Substitutions in a nanobody directed at a YafQ family toxin

The target was a type II toxin-antitoxin system YafQ family toxin from Agrilactobacillus fermenti, or possibly one domain of it.

Target sequence: MIIKRANSFKRQYKKLKKSGYNMTLLDQAIAAVYYNDRPILKKLKDHPLRGKFNGDRELHIQGDWLLRYNIDADRLTLLLLATGTHRNVLGIE

Starting nanobody, numbered sequentially along the chain: QVQLVESGGSLVQPGGSLRLSCAASGRTDSINVMGWFRQAPGKEREFVAAIYTFSDTTNYADSAKGRFTLSRDNTKNTVYLQMNSLKPDDTAVYYCAADRGLRLSRNPGAYDYWGQGTQVTVSS

A model of the two together, with the target as the first chain:
Amino acid sequence: MIIKRANSFKRQYKKLKKSGYNMTLLDQAIAAVYYNDRPILKKLKDHPLRGKFNGDRELHIQGDWLLRYNIDADRLTLLLLATGTHRNVLGIE
Amino acid sequence: QVQLVESGGSLVQPGGSLRLSCAASGRTDSINVMGWFRQAPGKEREFVAAIYTFSDTTNYADSAKGRFTLSRDNTKNTVYLQMNSLKPDDTAVYYCAADRGLRLSRNPGAYDYWGQGTQVTVSS
């Protein structure tokens, strides 16, 4: 499966790393999605999004730290779309 | 389907520095890990460092920590190993490795793709 990163994810990743967040936790979450590790995904409260982000999924890395992503099964592609606070990932809340 | 080409190996005095490069070509969009191993004569291939292609997370061997820095430029499908404070014990053929999995593995058997190697010699 191919991993692609949206420009918003790249910017938000850099900001989190510069702010001293434990980026290993994000890597572990990405791996759980990549391998479809359902016990870990359940622990991270992985769920589909609706409305504006219909078709995307999100999970909770730690506290208010989210990952928004999409899986294109036809292209075997994991799209990393956004990461950070609810405001950064979802726009408002 | 993926080719790795190392460059930058040379003869250098103890305390010196070298920068190794590894360029990947072919079907590189499925490569999620790139790294470096080394092999001295009569020894097994030894892990040096590995990095994810989708993040900046790296894993270093204890012998490399503090002296070597692994970085990448995904726009060029290239990783760099900056080696400082070189010692005679660092003399080896350095191999670039790549894999489609998501483990920064220290085990050479976990990597599907290998370069032909570049010689680093640290001697007076």

All structures and binding outcomes reported here were computed, and none was measured.

(1) The first mutant, D56K, altered CDR2 of the starting design, which served as the reference. Asp56 had formed a salt bridge with target Lys17 and a backbone hydrogen bond to target Tyr13, resting against both. Predicted binding was greatly reduced, and the mutant could not be placed reliably. Reversing the charge probably turned attraction to Lys17 into repulsion.

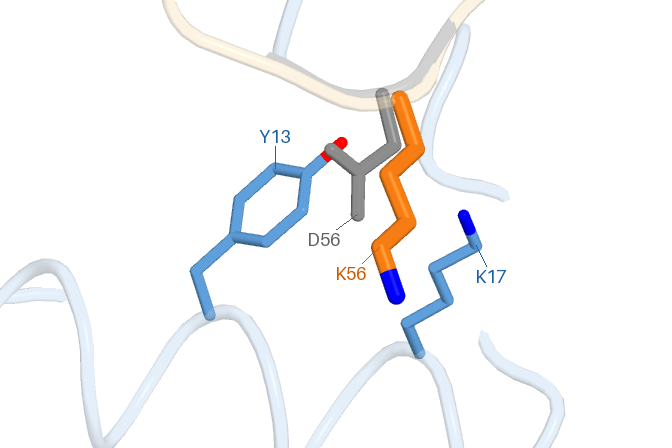
D56K laid onto the reference pose near target Tyr13 and Lys17, with the old side chain gray, the new one orange and target residues blue. Each close-up shows one of several predicted models, with close polar atoms joined by dashes; the text goes by what most predictions agree on, which may be fewer bonds.

(2) T57R replaced the next CDR2 residue, a threonine hydrogen-bonded to target Asp27. The mutant underperformed badly in silico and had no dependable binding geometry. Although arginine can pair with aspartate, it was probably too long for a site suited to a short hydroxyl-bearing side chain.

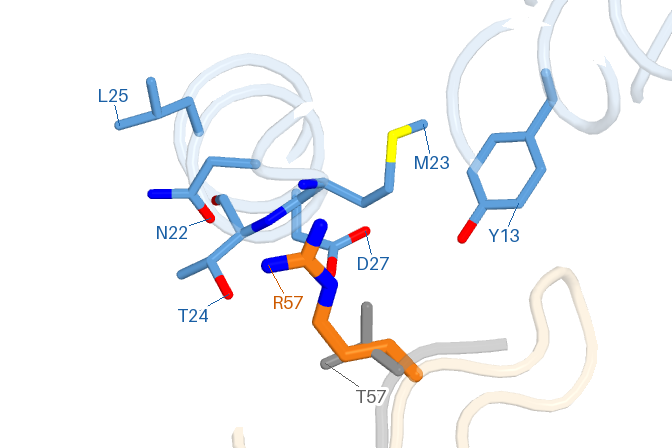
T57R laid onto the reference pose, with target Tyr13, Thr24 and Asp27 among the residues drawn.

(3) F54T exchanged a CDR2 phenylalanine that lay against target Ile3, on a strand, and Ile30, on a helix. The substitution was computed to be highly unfavorable, leaving the docking uncertain. A small, polar threonine presumably could not cover this hydrophobic surface.

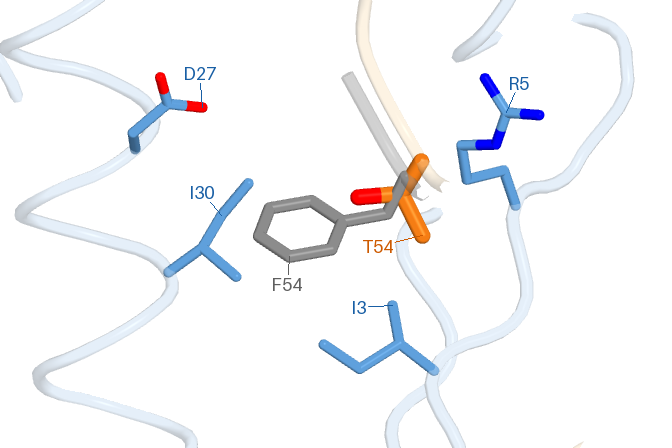
F54T laid onto the reference pose beside target Ile3, Arg5, Asp27 and Ile30.

(4) In CDR3, L102Y replaced a leucine that touched target Ile3, Ala31, Tyr34 and Tyr35 and made a backbone hydrogen bond to Tyr35. The mutant was predicted to bind far more tightly and became the reference. Tyr102 kept the backbone bond and the packing on Ile3, Ala31 and Tyr34, while reaching Ile30 and both touching and hydrogen-bonding to Asp27. A ring with a polar tip apparently suited this hydrophobic patch with an acidic edge. Elsewhere, binder Phe54 and Arg103 gained contact with target Arg5 and Tyr35, respectively. Binder Asp29 left target Ile2, and Asp56 lost its bond to Tyr13 and its packing against Lys17.

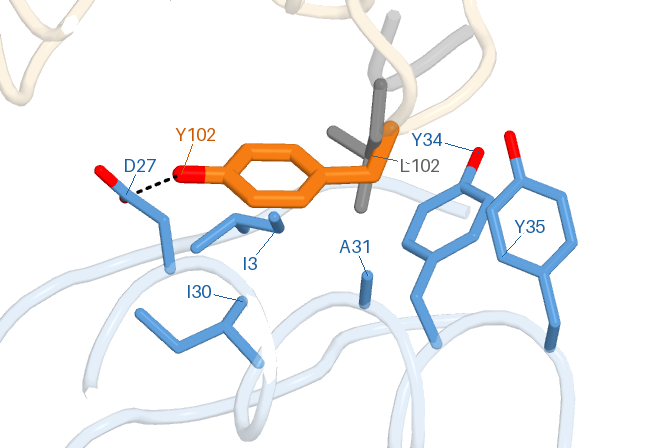
L102Y with target Ile3, Asp27, Ile30, Ala31, Tyr34 and Tyr35.

(5) R103I, made with Tyr102 in place, changed the CDR3 arginine that now leaned on target Tyr35. It was expected to hurt binding severely, and no trustworthy arrangement emerged. Arginine can lay its flat, charged end over an aromatic ring, an interaction that isoleucine could not have supplied.

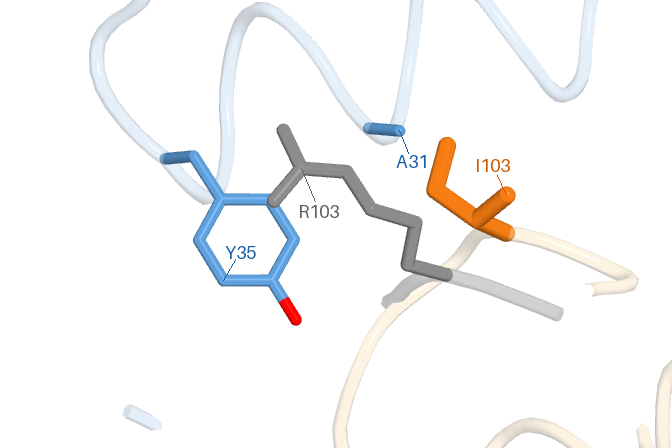
R103I near target Ala31 and Tyr35.

(6) Y52V substituted the CDR2 tyrosine that rested against target Asp27. This mutant was predicted to bind much more weakly than the reference. Val52 only grazed Asp27, suggesting that it was too short to fill the space left by the ring.

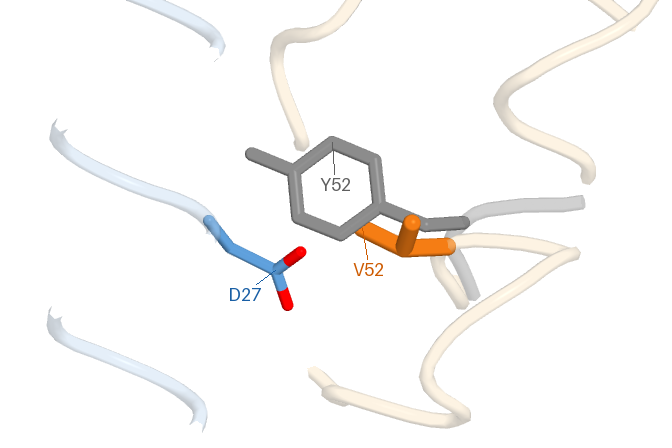
Y52V beside target Asp27.

(7) S55N altered a CDR2 serine that hydrogen-bonded to target Asp27, sat against target Tyr13 and bonded to it through the backbone. Predicted binding fell steeply, and the mutant's position on the target was unresolved. Asparagine can also donate hydrogen bonds, so its greater size or different geometry was the likelier problem.

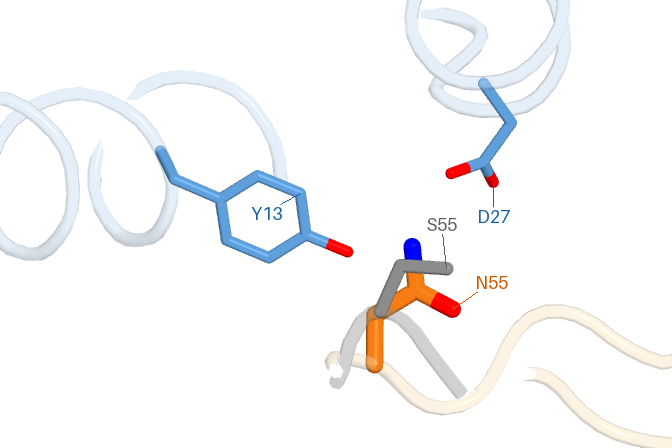
S55N laid onto the reference pose with target Tyr13 and Asp27.

(8) R103M put methionine in place of the CDR3 arginine adjoining target Tyr35. The mutant strongly underperformed in silico, without a reliable binding mode. Methionine is long and flexible, so this result and that of R103I suggested that arginine's charged head mattered beyond simple nonpolar contact.

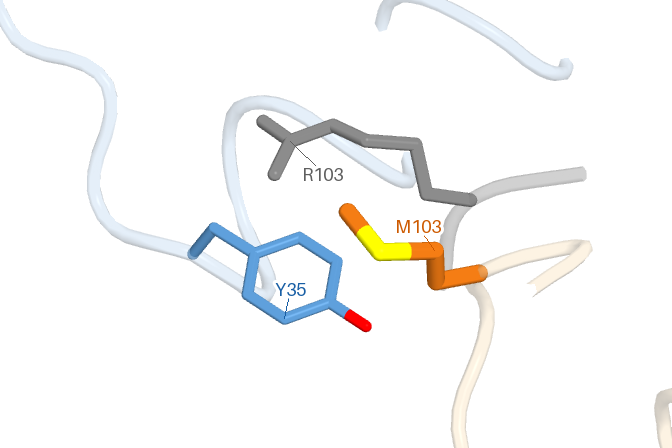
R103M next to target Tyr35.

(9) R100W replaced another CDR3 arginine, whose contact with the target was a backbone hydrogen bond to Tyr34. The substitution was computed to be unfavorable. Trp100 retained that bond and added no contacts, so the interface offered no clear explanation for the decline.

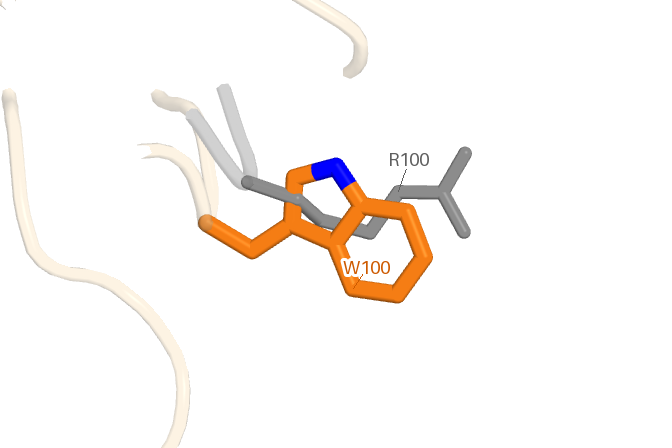
R100W, with no target residue close enough to be drawn.

(10) In CDR1, N32I exchanged an asparagine that touched target Ile3 in the reference. Predicted binding was sharply reduced, and the complex could not be modelled with confidence. A hydrophobic residue might have seemed a good partner for Ile3, but the polar amide or unbranched base of asparagine may have been needed to shape the loop.

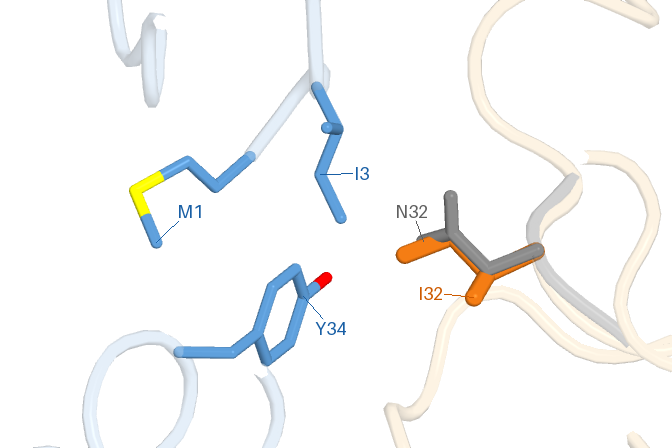
N32I laid onto the reference pose near target Met1, Ile3 and Tyr34.

(11) S55E introduced glutamate at the CDR2 serine that linked target Tyr13 and Asp27. It was expected to hurt greatly and yielded no credible docking. Glutamate probably crowded the site, as asparagine may have done, while also bringing a negative charge close to Asp27.

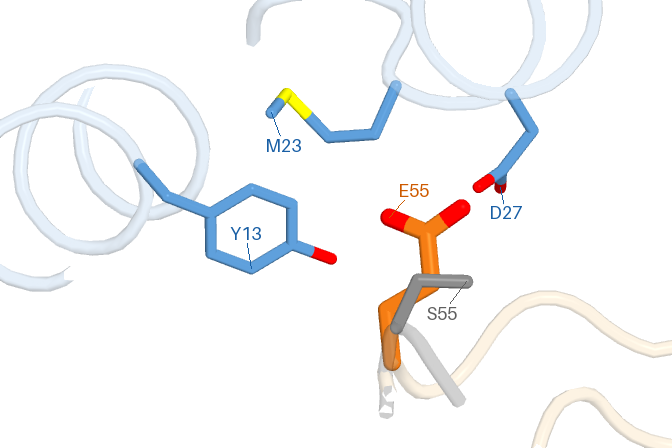
S55E laid onto the reference pose with target Tyr13, Met23 and Asp27.

(12) Y102W enlarged the CDR3 ring that spanned target Ile3, Asp27, Ile30, Ala31 and Tyr34 and hydrogen-bonded to Asp27. The mutant was predicted to bind far more weakly. Trp102 kept the backbone bond to Tyr35 and most of the packing, but lost Tyr34 and bonded to the backbone of Asp27 instead of its side chain. A new hydrogen bond from binder Ser55 to target Tyr13 did not compensate. The indole apparently matched the site less well than the phenol.

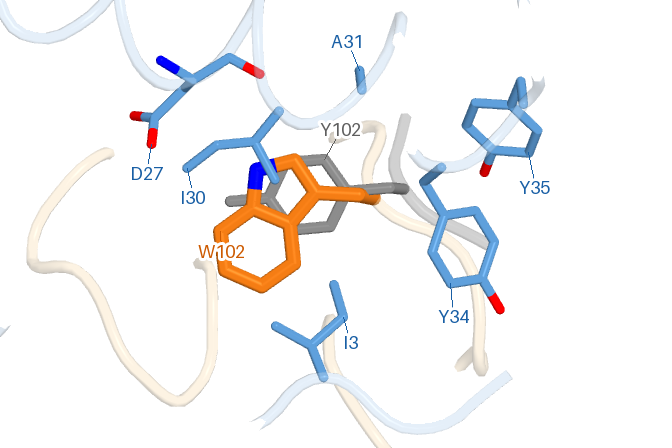
Y102W with target Ile3, Asp27, Ile30, Ala31, Tyr34 and Tyr35.

(13) F54I replaced the CDR2 phenylalanine, which in this reference lay against target Arg5. The mutant underperformed by a wide margin in silico, and its placement was doubtful. Together with F54T, this suggested that hydrophobicity alone was insufficient and that the position favored a flat ring over a branched side chain.

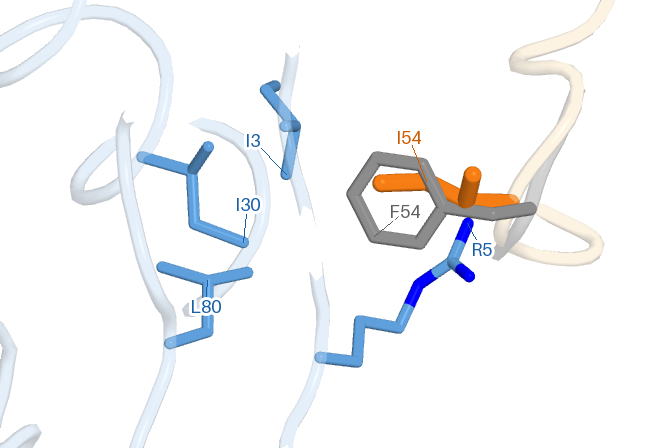
F54I laid onto the reference pose near target Ile3, Arg5, Ile30 and Leu80.

(14) S55W placed tryptophan at the CDR2 serine between target Tyr13 and Asp27. The substitution was computed to be strongly unfavorable, with no well-defined complex. Amide, acidic and aromatic replacements had all fared poorly, consistent with a tight site that accommodated only a small residue.

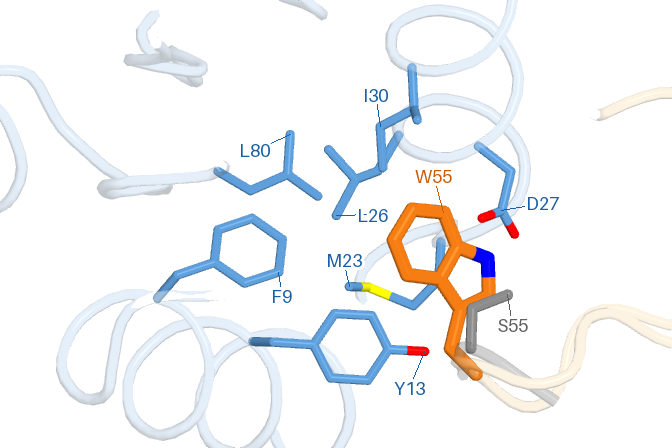
S55W laid onto the reference pose, with target Phe9, Tyr13, Asp27 and Ile30 among the residues drawn.

(15) Y102F removed only the hydroxyl from the CDR3 tyrosine that covered the patch around target Ile30 and hydrogen-bonded to Asp27. Predicted binding was drastically reduced, and the binding mode became uncertain. Because the ring was retained, the result pointed to the hydroxyl, and probably its bond to Asp27, as central to the benefit of L102Y.

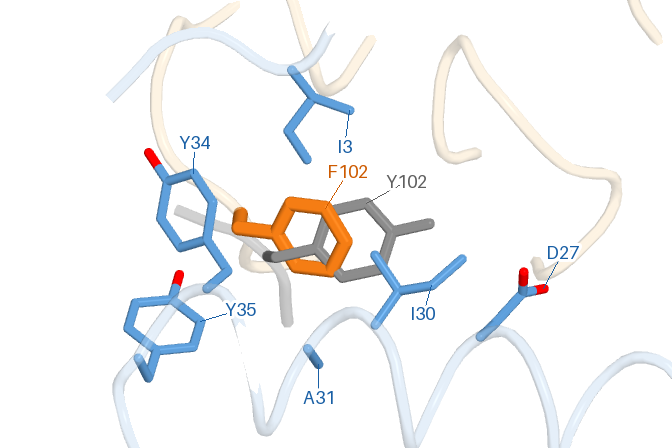
Y102F with target Ile3, Asp27, Ile30, Ala31, Tyr34 and Tyr35.

(16) R100I substituted the CDR3 arginine that made a backbone hydrogen bond to target Tyr34. The mutant outperformed the reference in silico and replaced it. Ile100 lost that bond and only brushed target Met1 and Tyr34, while binder Asn32 gained a hydrogen bond to target Arg5. Its own contacts did not explain the gain. Since tryptophan had been unfavorable here, a more compact side chain may have let the loops settle differently.

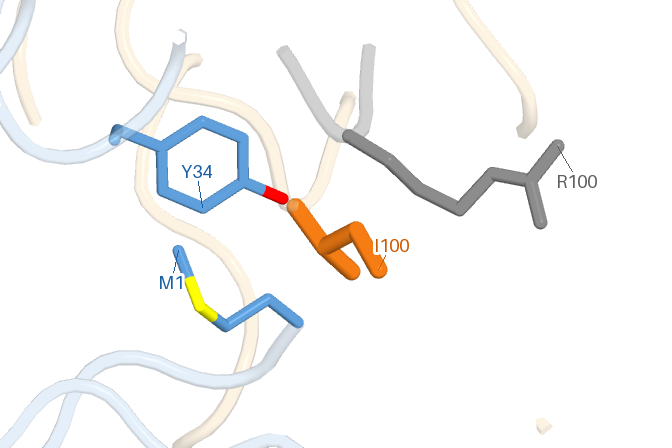
R100I near target Met1 and Tyr34.

The best design was therefore R100I+L102Y, which had a confidently modelled interface and was predicted to bind far more tightly than the starting nanobody.

Final sequence: QVQLVESGGSLVQPGGSLRLSCAASGRTDSINVMGWFRQAPGKEREFVAAIYTFSDTTNYADSAKGRFTLSRDNTKNTVYLQMNSLKPDDTAVYYCAADIGYRLSRNPGAYDYWGQGTQVTVSS

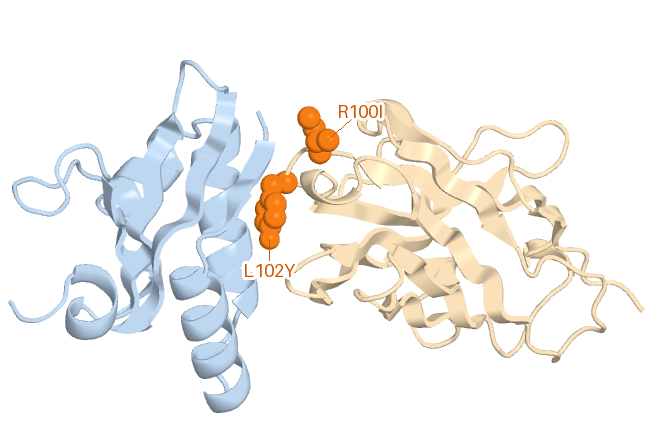
The whole final complex, with the target pale blue, the binder pale orange and the side chains that differ from the start shown as orange spheres.

The predictions favored a binder that surrounded target Asp27 with uncharged polar groups and covered the adjacent hydrophobic surface. In the final model, binder Ser55, Thr57 and Tyr102 hydrogen-bonded to Asp27, with Tyr52 resting against it. Position 102 called for tyrosine, whose ring covered target Ile3, Ile30, Ala31 and Tyr34 while its backbone bonded to Tyr35. Position 54 favored an aromatic ring, which finally lay against target Arg5, Phe9, Lys10 and Tyr13. At the margins, the preferred binder residues were arginine at 103 against target Tyr35, asparagine at 32 beside target Ile3 and Arg5, and isoleucine rather than arginine or tryptophan at 100.

The predictions argued against enlarging binder Ser55 or Thr57, removing the rings at 52 or 54, and placing aliphatic residues at 32 or 103. Lysine at 56 was disfavored near target Lys17 in the starting design, although Asp56 was no longer a contact in the final model. At 102, neither a larger ring nor one lacking the hydroxyl could stand in for tyrosine.